# Fitting a nanobody to the helix and strand surface of a DUF3303 protein

This site on the DUF3303 domain-containing protein from Chloroflexota posed a problem of mixed chemistry. A helix presented broad tryptophan rings among charged side chains, while a neighbouring strand offered valines and backbone hydrogen-bonding groups. A binder had to cover the greasy surfaces without leaving the polar groups stranded. All structures and binding outcomes here were computed, and none came from an assay.

Target sequence: MVTMAIERLEWLKWQLAQGWRVESPVIERTLYYSLPGQESTFEFILRHEQGCQVVAIPDCPELHTFIKAHALAVASA

Starting nanobody: EVQLQASGGGLVQAGGSLRLSCAASGSNYLILSWAWYRQSPGKERELVAKSSFRGTTYADSVKGRFTISNDAAKNTVDLQMNSLKPEDTAVYYCNAVVQDSLDVDPPDEDVWGQGTQVTVSS

Predicted starting complex, target first:
Amino acid sequence: MVTMAIERLEWLKWQLAQGWRVESPVIERTLYYSLPGQESTFEFILRHEQGCQVVAIPDCPELHTFIKAHALAVASA
Amino acid sequence: EVQLQASGGGLVQAGGSLRLSCAASGSNYLILSWAWYRQSPGKERELVAKSSFRGTTYADSVKGRFTISNDAAKNTVDLQMNSLKPEDTAVYYCNAVVQDSLDVDPPDEDVWGQGTQVTVSS
Repeated sequence: MVTMAIERLEWLKWQLAQGWRVESPVIERTLYYSLPGQESTFEFILRHEQGCQVVAIPDCPELHTFIKAHALAVASA
Repeated sequence: EVQLQASGGGLVQAGGSLRLSCAASGSNYLILSWAWYRQSPGKERELVAKSSFRGTTYADSVKGRFTISNDAAKNTVDLQMNSLKPEDTAVYYCNAVVQDSLDVDPPDEDVWGQGTQVTVSS
């Protein structure tokens, strides 16, 4: 989870370097937050001209730093 | 569900140039990396160039002559091949490593395009 979260965050940065933009807000989803092993995920929508991508990134400290640095709003689903 | 279509091969004189292109189709996937491989008769498939979030790498034999580039809007990867040599003659294959974009613990999958022949004459 944490390793995959960091890889997806680095992938996201790679998309931004290619001209993709992140739409605000980012959607936080928690399916069974009270269950053992349950974690939140953050869904990002990316846009570039005619293209659209969606990616889910599991919660991690680096993700919160990214969200703050890019002034992205977070909405809970 | 992800399919790759390569194009742009052909016959060229030594010293010439060719541009290969590979288009991905399908939905709900992340492309983690793009690569071009090549295979000559009787030899194993070898990596030519790779582009990913970790950076870009080239085989020593093509450095300075070949350039891999992405077009994010078109969902394609290209291989610009300059200063071609007869030794570059091979079938070229594009490859992508993909994941389901909404699954939080997906396996990586390798997807391969059909080969495209590049022939460099003396």

Numbering runs sequentially along each chain rather than by an antibody scheme. Mutations were always in the binder, and the residues they touched belong to the target.

At the start, the binder loops CDR1 and CDR2 lay against the target helix around Trp11 and Trp14. CDR3 gathered around target Arg8 and ran along the strand at Val54 and Ala56, while framework Asn70 hydrogen-bonded to target Gln18. This design served as the current lead until a variant displaced it, and each step began from the lead of the moment.

## The strand edge and the helix face

Step 1 changed serine 52 to leucine and serine 101 to tyrosine. Ser52 had grazed Trp14, while Ser101 had hydrogen-bonded to Arg8 and the backbones of Val54 and Ala56. As for this pair, the binder ended up with far worse predicted binding. No reliable pose emerged, so crowding by the larger side chains was only a possible cause.

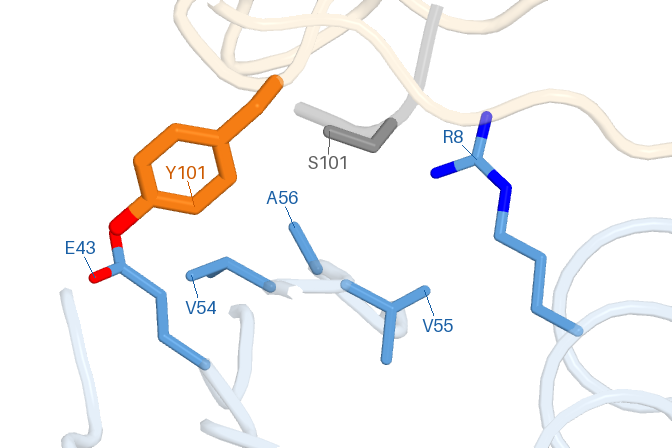
Serine 101 to tyrosine, with the old side chain gray, the new one orange, and target Arg8, Glu43, Val54, Val55 and Ala56 blue. In every panel, a dashed line is a polar contact in that particular model; a bond that most other predictions lack is treated as absent in the text.

Step 2 changed leucine 32 to isoleucine and serine 101 to threonine. Leu32 had brushed Trp11 and Trp14, and Ser101 had bridged Arg8 and the strand. The pair was evaluated for its effect on binding, and the prediction was unfavorable. Ile32 rested on Trp11, while Thr101 kept its backbone bonds but lost the bond to Val54. Both replacements branch next to the backbone, and either may have fitted awkwardly.

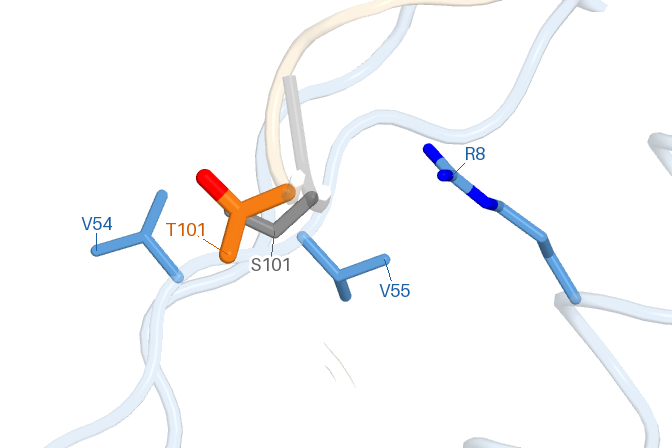
Serine 101 to threonine beside target Arg8, Val54 and Val55.

Step 3 changed phenylalanine 53 to proline and valine 104 to threonine. Phe53 had covered Glu10, Trp11 and Trp14, and Val104 had met Met1, Thr41 and Pro58. The variant's predicted grip tightened, and it became the current lead. Pro53 retained Glu10 and Trp14, and Thr104 lay against Met4 and Pro58. Binder Leu102 gained target Val54, although binder Arg54 lost its salt bridge to Glu7. Proline may have stiffened CDR2, or threonine may have suited a partly exposed position.

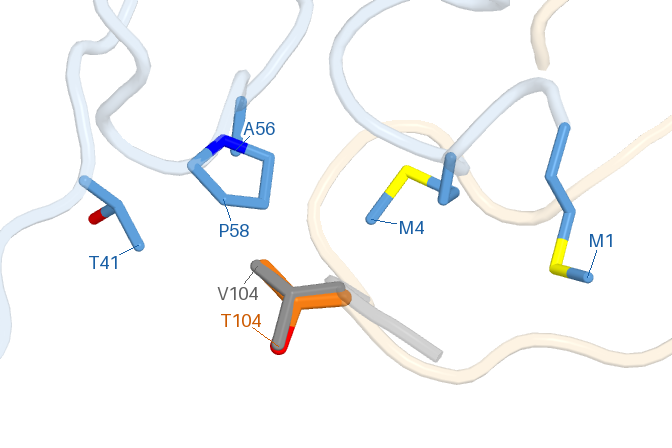
Valine 104 to threonine among target Met1, Met4, Thr41, Ala56 and Pro58.

Step 4 changed asparagine 28 to valine, leucine 32 to valine and aspartate 103 to tyrosine. Asn28 had grazed Val54, Leu32 had skimmed the tryptophans, and the Asp103 backbone had bonded to Arg8. With these mutations, the binder ended up binding worse in the model. Val28 had no lasting contact, and Val32 stayed marginal. Tyr103 lay against Thr41, Glu43 and Ala56 and bonded to Glu43. Other bonds formed too, but binder Asp100 released Arg8 and Ser101 released the strand, suggesting a costly rearrangement of CDR3.

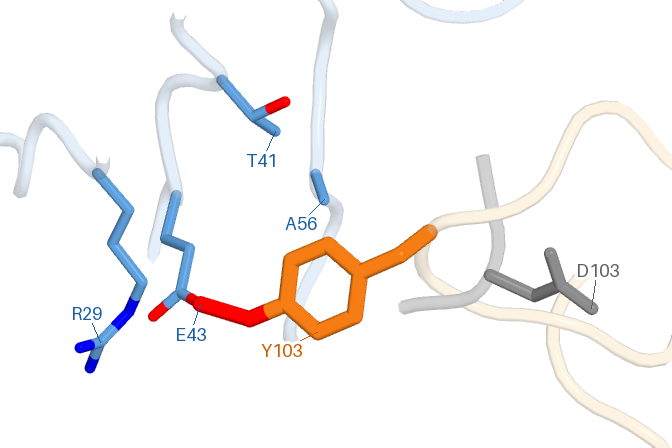
Aspartate 103 to tyrosine near target Arg29, Thr41, Glu43 and Ala56.

## CDR1 at target Trp11

Step 5 changed isoleucine 31 to leucine, at a position whose backbone bonded to Trp11. The mutation was evaluated alone, and the computed call on binding was unfavorable. The bond survived and binder Leu32 gained Trp11, but Pro53 lost target Glu10. The side chain's shape may have influenced how the adjacent loops sat.

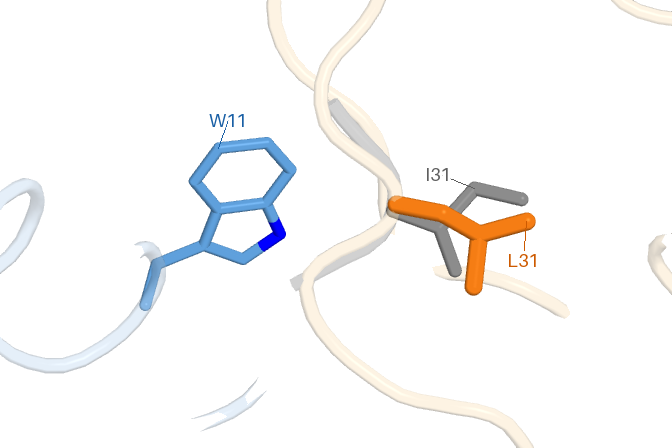
Isoleucine 31 to leucine beside target Trp11.

Step 6 changed leucine 30 to isoleucine, where Leu30 had nestled among Arg8, Trp11 and Val55. The modelled grip tightened, making this variant the current lead. Ile30 kept the same partners, and binder Leu32 settled against Glu7 and Trp11, while Leu102 eased away from target Val54. Moving the branch point probably seated CDR1 better on the helix.

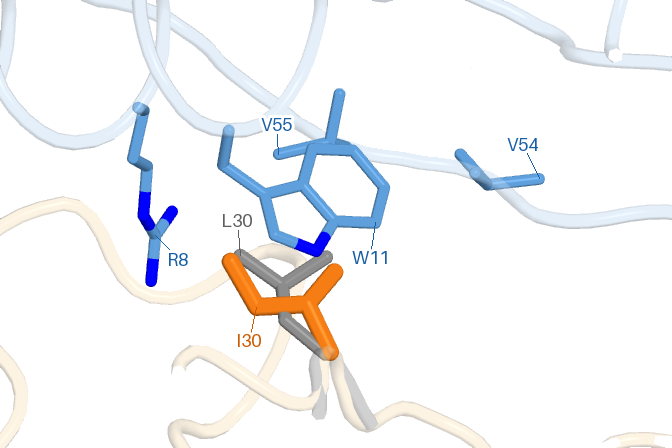
Leucine 30 to isoleucine among target Arg8, Trp11, Val54 and Val55.

## The CDR3 flank

Step 7 changed arginine 54 to threonine, glutamine 99 to lysine and threonine 104 to methionine. Arg54 had no stable partner, Gln99 had bonded to Glu7 and Arg8, and Thr104 by now touched Thr41 and Pro58. As for this combination, predicted binding ended up far worse. Thr54 stayed free, Lys99 formed a salt bridge with Glu7, and Met104 met Met4, Ala56 and Pro58. Target Arg8, however, lost its bond to position 99 and its contact with Ile30. A positive charge near that arginine may have contributed.

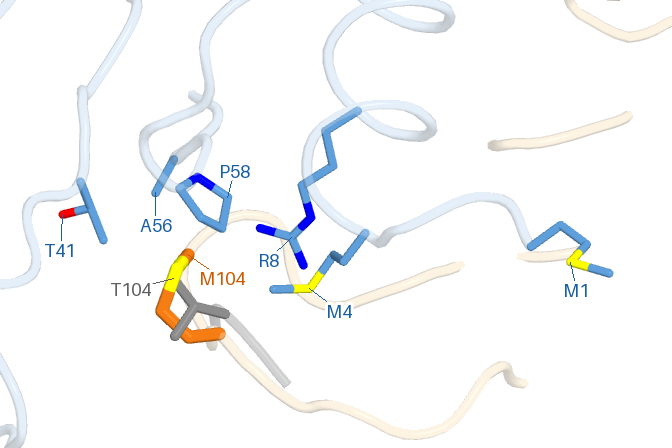
Threonine 104 to methionine near target Met4, Thr41, Ala56 and Pro58.

Step 8 changed the unengaged arginine 54 to asparagine and leucine 102 to tyrosine. Leu102 had skimmed Arg8 and the strand from Val54 to Ala56. Evaluation of binding returned an unfavorable prediction. Asn54 found no partner, and Tyr102 lay on Glu43 and Val54, while binder Leu32 lost Glu7. Accommodating the ring may have shifted the binder on the helix.

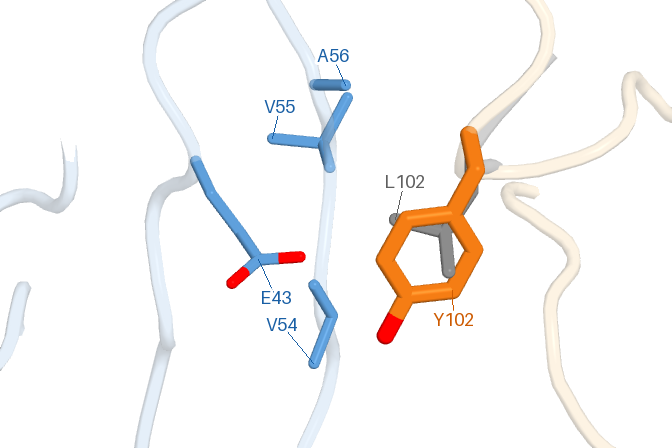
Leucine 102 to tyrosine beside target Glu43, Val54, Val55 and Ala56.

Step 9 changed isoleucine 30 to valine and threonine 104 to tryptophan. Ile30 had touched Arg8, Trp11 and Val55, and Thr104 had touched Thr41 and Pro58. The predicted grip loosened greatly. Val30 no longer reached Arg8, and Trp104 left Pro58 to lie on target Leu31, Ser40 and Thr41. Too little bulk at 30, too much at 104, or both could have been responsible.

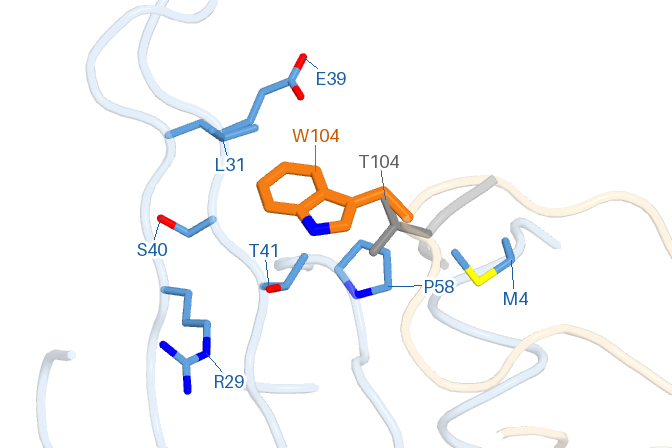
Threonine 104 to tryptophan near target Leu31, Ser40, Thr41 and Pro58.

Step 10 changed isoleucine 31 to valine, serine 101 to alanine and aspartate 108 to serine. Ile31 had bonded to Trp11, Ser101 had bonded to Arg8 and the strand, and Asp108 had sat near the similarly charged Glu7. The binder ended up with about the same predicted binding, and the mutations were not kept. Val31 and Ala101 preserved their backbone bonds, Ala101 and Leu102 rested on target Val54, and Ser108 had no regular partner. The serine bond to Val54 therefore seemed dispensable, unless another change masked its loss.

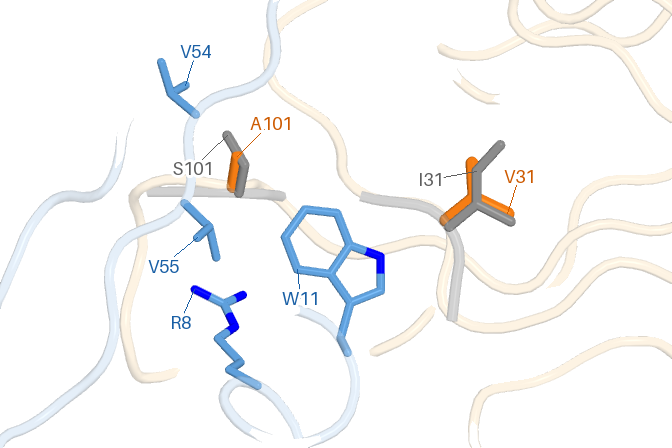
Serine 101 to alanine and isoleucine 31 to valine, with target Arg8, Trp11, Val54 and Val55.

## The tryptophan patch and its margins

Step 11 changed isoleucine 31 to histidine, serine 52 to asparagine and leucine 102 to aspartate. Ile31 had bonded to Trp11, Ser52 had grazed Trp14, and Leu102 had brushed Arg8 and the strand. The set was evaluated for binding, and the computed call was strongly unfavorable. Contacts changed little, and binder Pro106 even gained Arg8, so they left the drop unexplained. Repulsion between Asp102 and target Glu43 was one possibility.

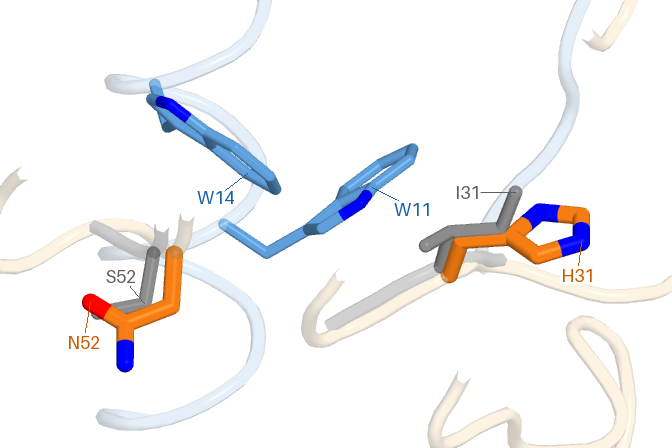
Isoleucine 31 to histidine and serine 52 to asparagine, with target Trp11 and Trp14.

Step 12 changed leucine 32 to tyrosine and leucine 102 to tyrosine. The former had rested on Glu7 and Trp11, and the latter had skimmed the strand. The modelled grip loosened. Tyr32 kept those partners and Tyr102 again met Glu43 and Val54, but binder Ile30 lost Arg8. The added bulk may have displaced CDR1.

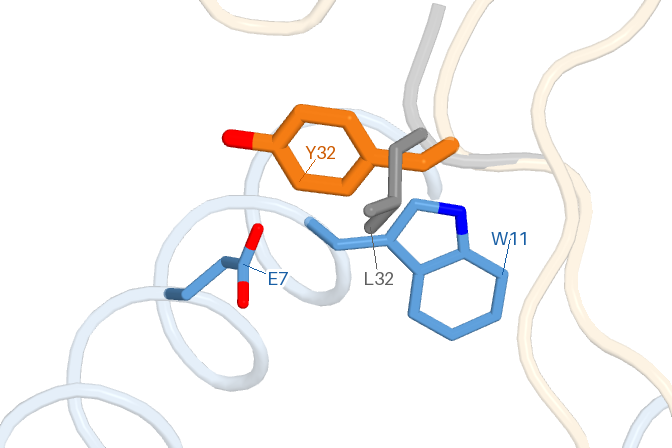
Leucine 32 to tyrosine beside target Glu7 and Trp11.

Step 13 changed aspartate 105 to asparagine, at a position in glancing contact with Met4. As for this mutation, the binder was predicted to bind about as well as before, and the current lead stood. Asn105 remained just as peripheral, suggesting that the negative charge mattered little.

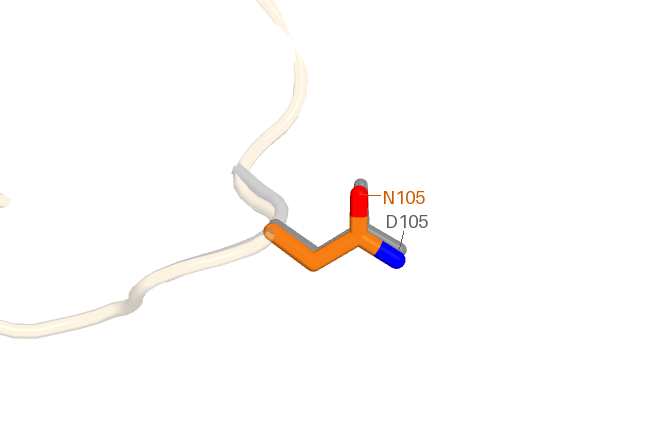
Aspartate 105 to asparagine, with no target residue near enough to draw.

Step 14 changed isoleucine 30 to lysine and serine 52 to glycine. Ile30 had occupied the space among Arg8, Trp11 and Val55, while Ser52 had grazed Trp14. On evaluation, the predicted effect on binding was strongly unfavorable. The complex could not be placed with confidence. Lysine plausibly suited neither the greasy surroundings nor the arginine, though glycine could also have loosened CDR2.

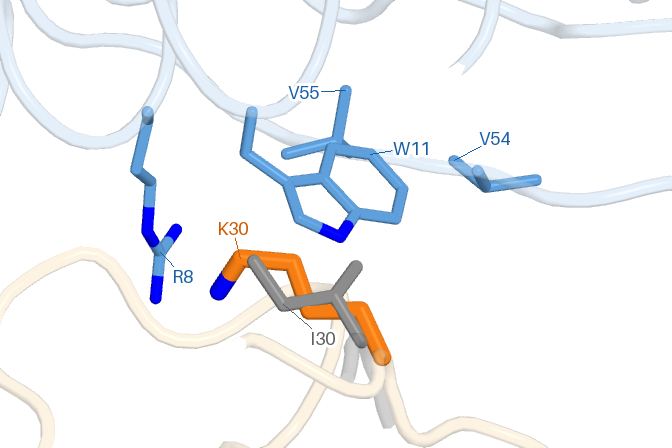
Isoleucine 30 to lysine, with target Arg8, Trp11, Val54 and Val55.

Step 15 changed proline 53 to isoleucine and aspartate 105 to asparagine. Pro53 had lain on Glu10 and Trp14, and Asp105 had brushed Met4. The expected grip loosened. Ile53 kept proline's partners and Asn105 drifted free, but binder Leu32 lost Glu7 and Trp11, and Gln99 lost its bond to Glu7. Since Asn105 alone had been neutral, removing proline was the likely cause, perhaps through altered loop shape.

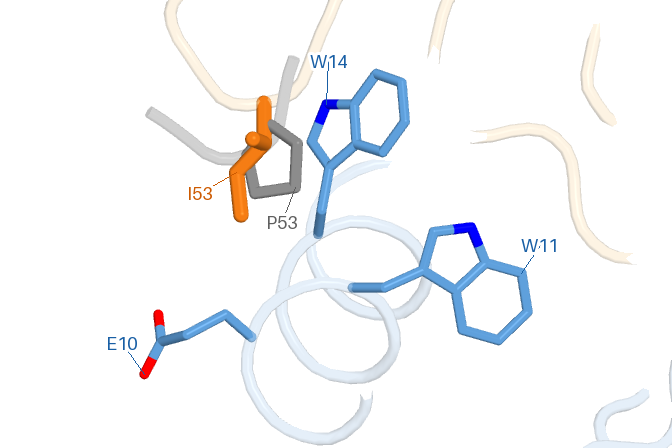
Proline 53 to isoleucine beside target Glu10, Trp11 and Trp14.

Step 16 changed isoleucine 30 to methionine, leucine 32 to isoleucine and proline 53 to leucine. Together, the old residues had covered Glu7, Arg8, Glu10, Trp11, Trp14 and Val55. Here the binder ended up with worse predicted binding. Leu53 added Trp11, but Met30 lost Val55, Ile32 only skimmed the tryptophans, and binder Gln99 released Glu7. Hydrophobic character alone seemed insufficient without a matching shape.

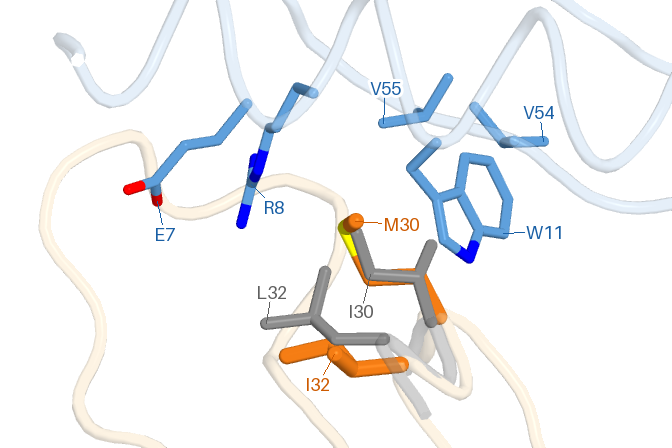
Isoleucine 30 to methionine and leucine 32 to isoleucine, with target Glu7, Arg8, Trp11 and Val55.

## CDR3 around target Glu7 and Arg8

Step 17 changed aspartate 105 to arginine, proline 106 to leucine and aspartate 108 to serine. Asp105 had grazed Met4, Pro106 had rested on it, and Asp108 had sat near Glu7. The trio was evaluated for binding, and the prediction was favorable, so it became the current lead. Arg105 had no lasting contact, Leu106 brushed Met4, and Ser108 brushed Glu7. Elsewhere in the binder, Arg54 formed a salt bridge with Glu10, Gln99 gained Met4 and Leu102 gained Glu43, while Ile30 and Asp103 released Arg8 and Ser101 lost its Val54 bond. Reduced repulsion or a reshaped loop may have helped, but Ser108 had also appeared in a neutral combination, and no mutation could take sole credit.

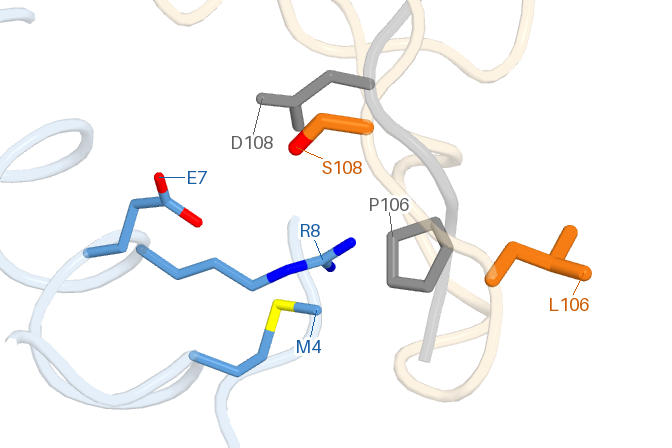
Proline 106 to leucine and aspartate 108 to serine, with target Met4, Glu7 and Arg8.

Step 18 changed serine 52 to leucine and serine 101 to leucine. Ser52 had grazed Trp14, and the Ser101 backbone had bonded to Arg8 and Ala56. The predicted grip loosened sharply, and no dependable pose was found. As in step 1, crowding at 101 was plausible, but both variants also carried Leu52.

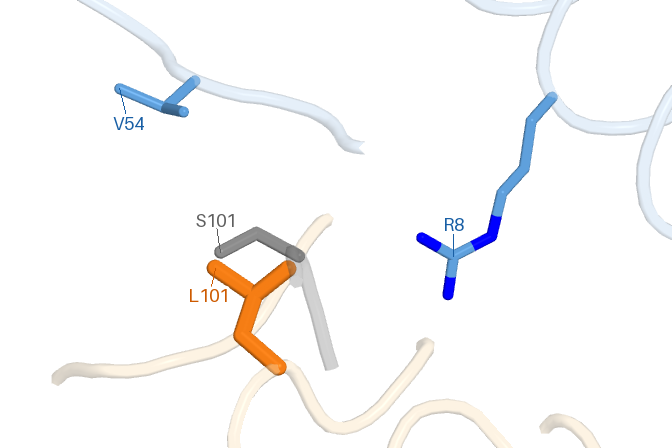
Serine 101 to leucine, laid onto the earlier design's pose, with target Arg8 and Val54.

## The whole interface

The best design came from step 17. It carried Ile30, Pro53, Thr104, Arg105, Leu106 and Ser108, had a confidently modelled interface, and was predicted to bind far better than the starting nanobody.

Final sequence: EVQLQASGGGLVQAGGSLRLSCAASGSNYIILSWAWYRQSPGKERELVAKSSPRGTTYADSVKGRFTISNDAAKNTVDLQMNSLKPEDTAVYYCNAVVQDSLDTRLPSEDVWGQGTQVTVSS

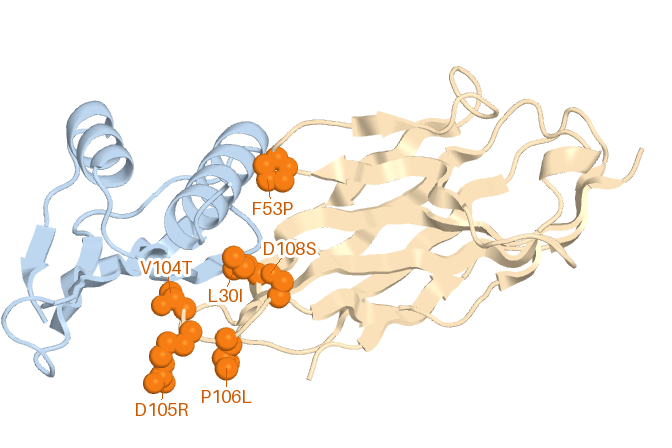
The final complex, with the target pale blue, the binder pale orange and side chains that differ from the start as orange spheres.

Against the target helix, the predictions favored closely fitted aliphatic residues: isoleucine at binder position 30 between Trp11 and Val55, leucine at 32 on Glu7 and Trp11, and proline at 53 on Glu10 and Trp14. Position 31 supplied a backbone bond to Trp11 and did best with isoleucine or possibly valine.

In CDR3, they favored glutamine at 99 for target Glu7 and Arg8, backbone bonds from 100 and 101 to Arg8, and a small serine or alanine at 101 pairing with Ala56. The best design also had leucine at 102, compact threonine at 104 and a less acidic stretch from 105 to 108.

The predictions argued against lysine at 30 or 99, bulk at 101 or 104, tyrosine or aspartate at 102, and replacing Ser52, although all of these warnings came from combined mutations. New contacts from large side chains did not improve predicted binding when they came at the expense of the hold on the target helix and strand.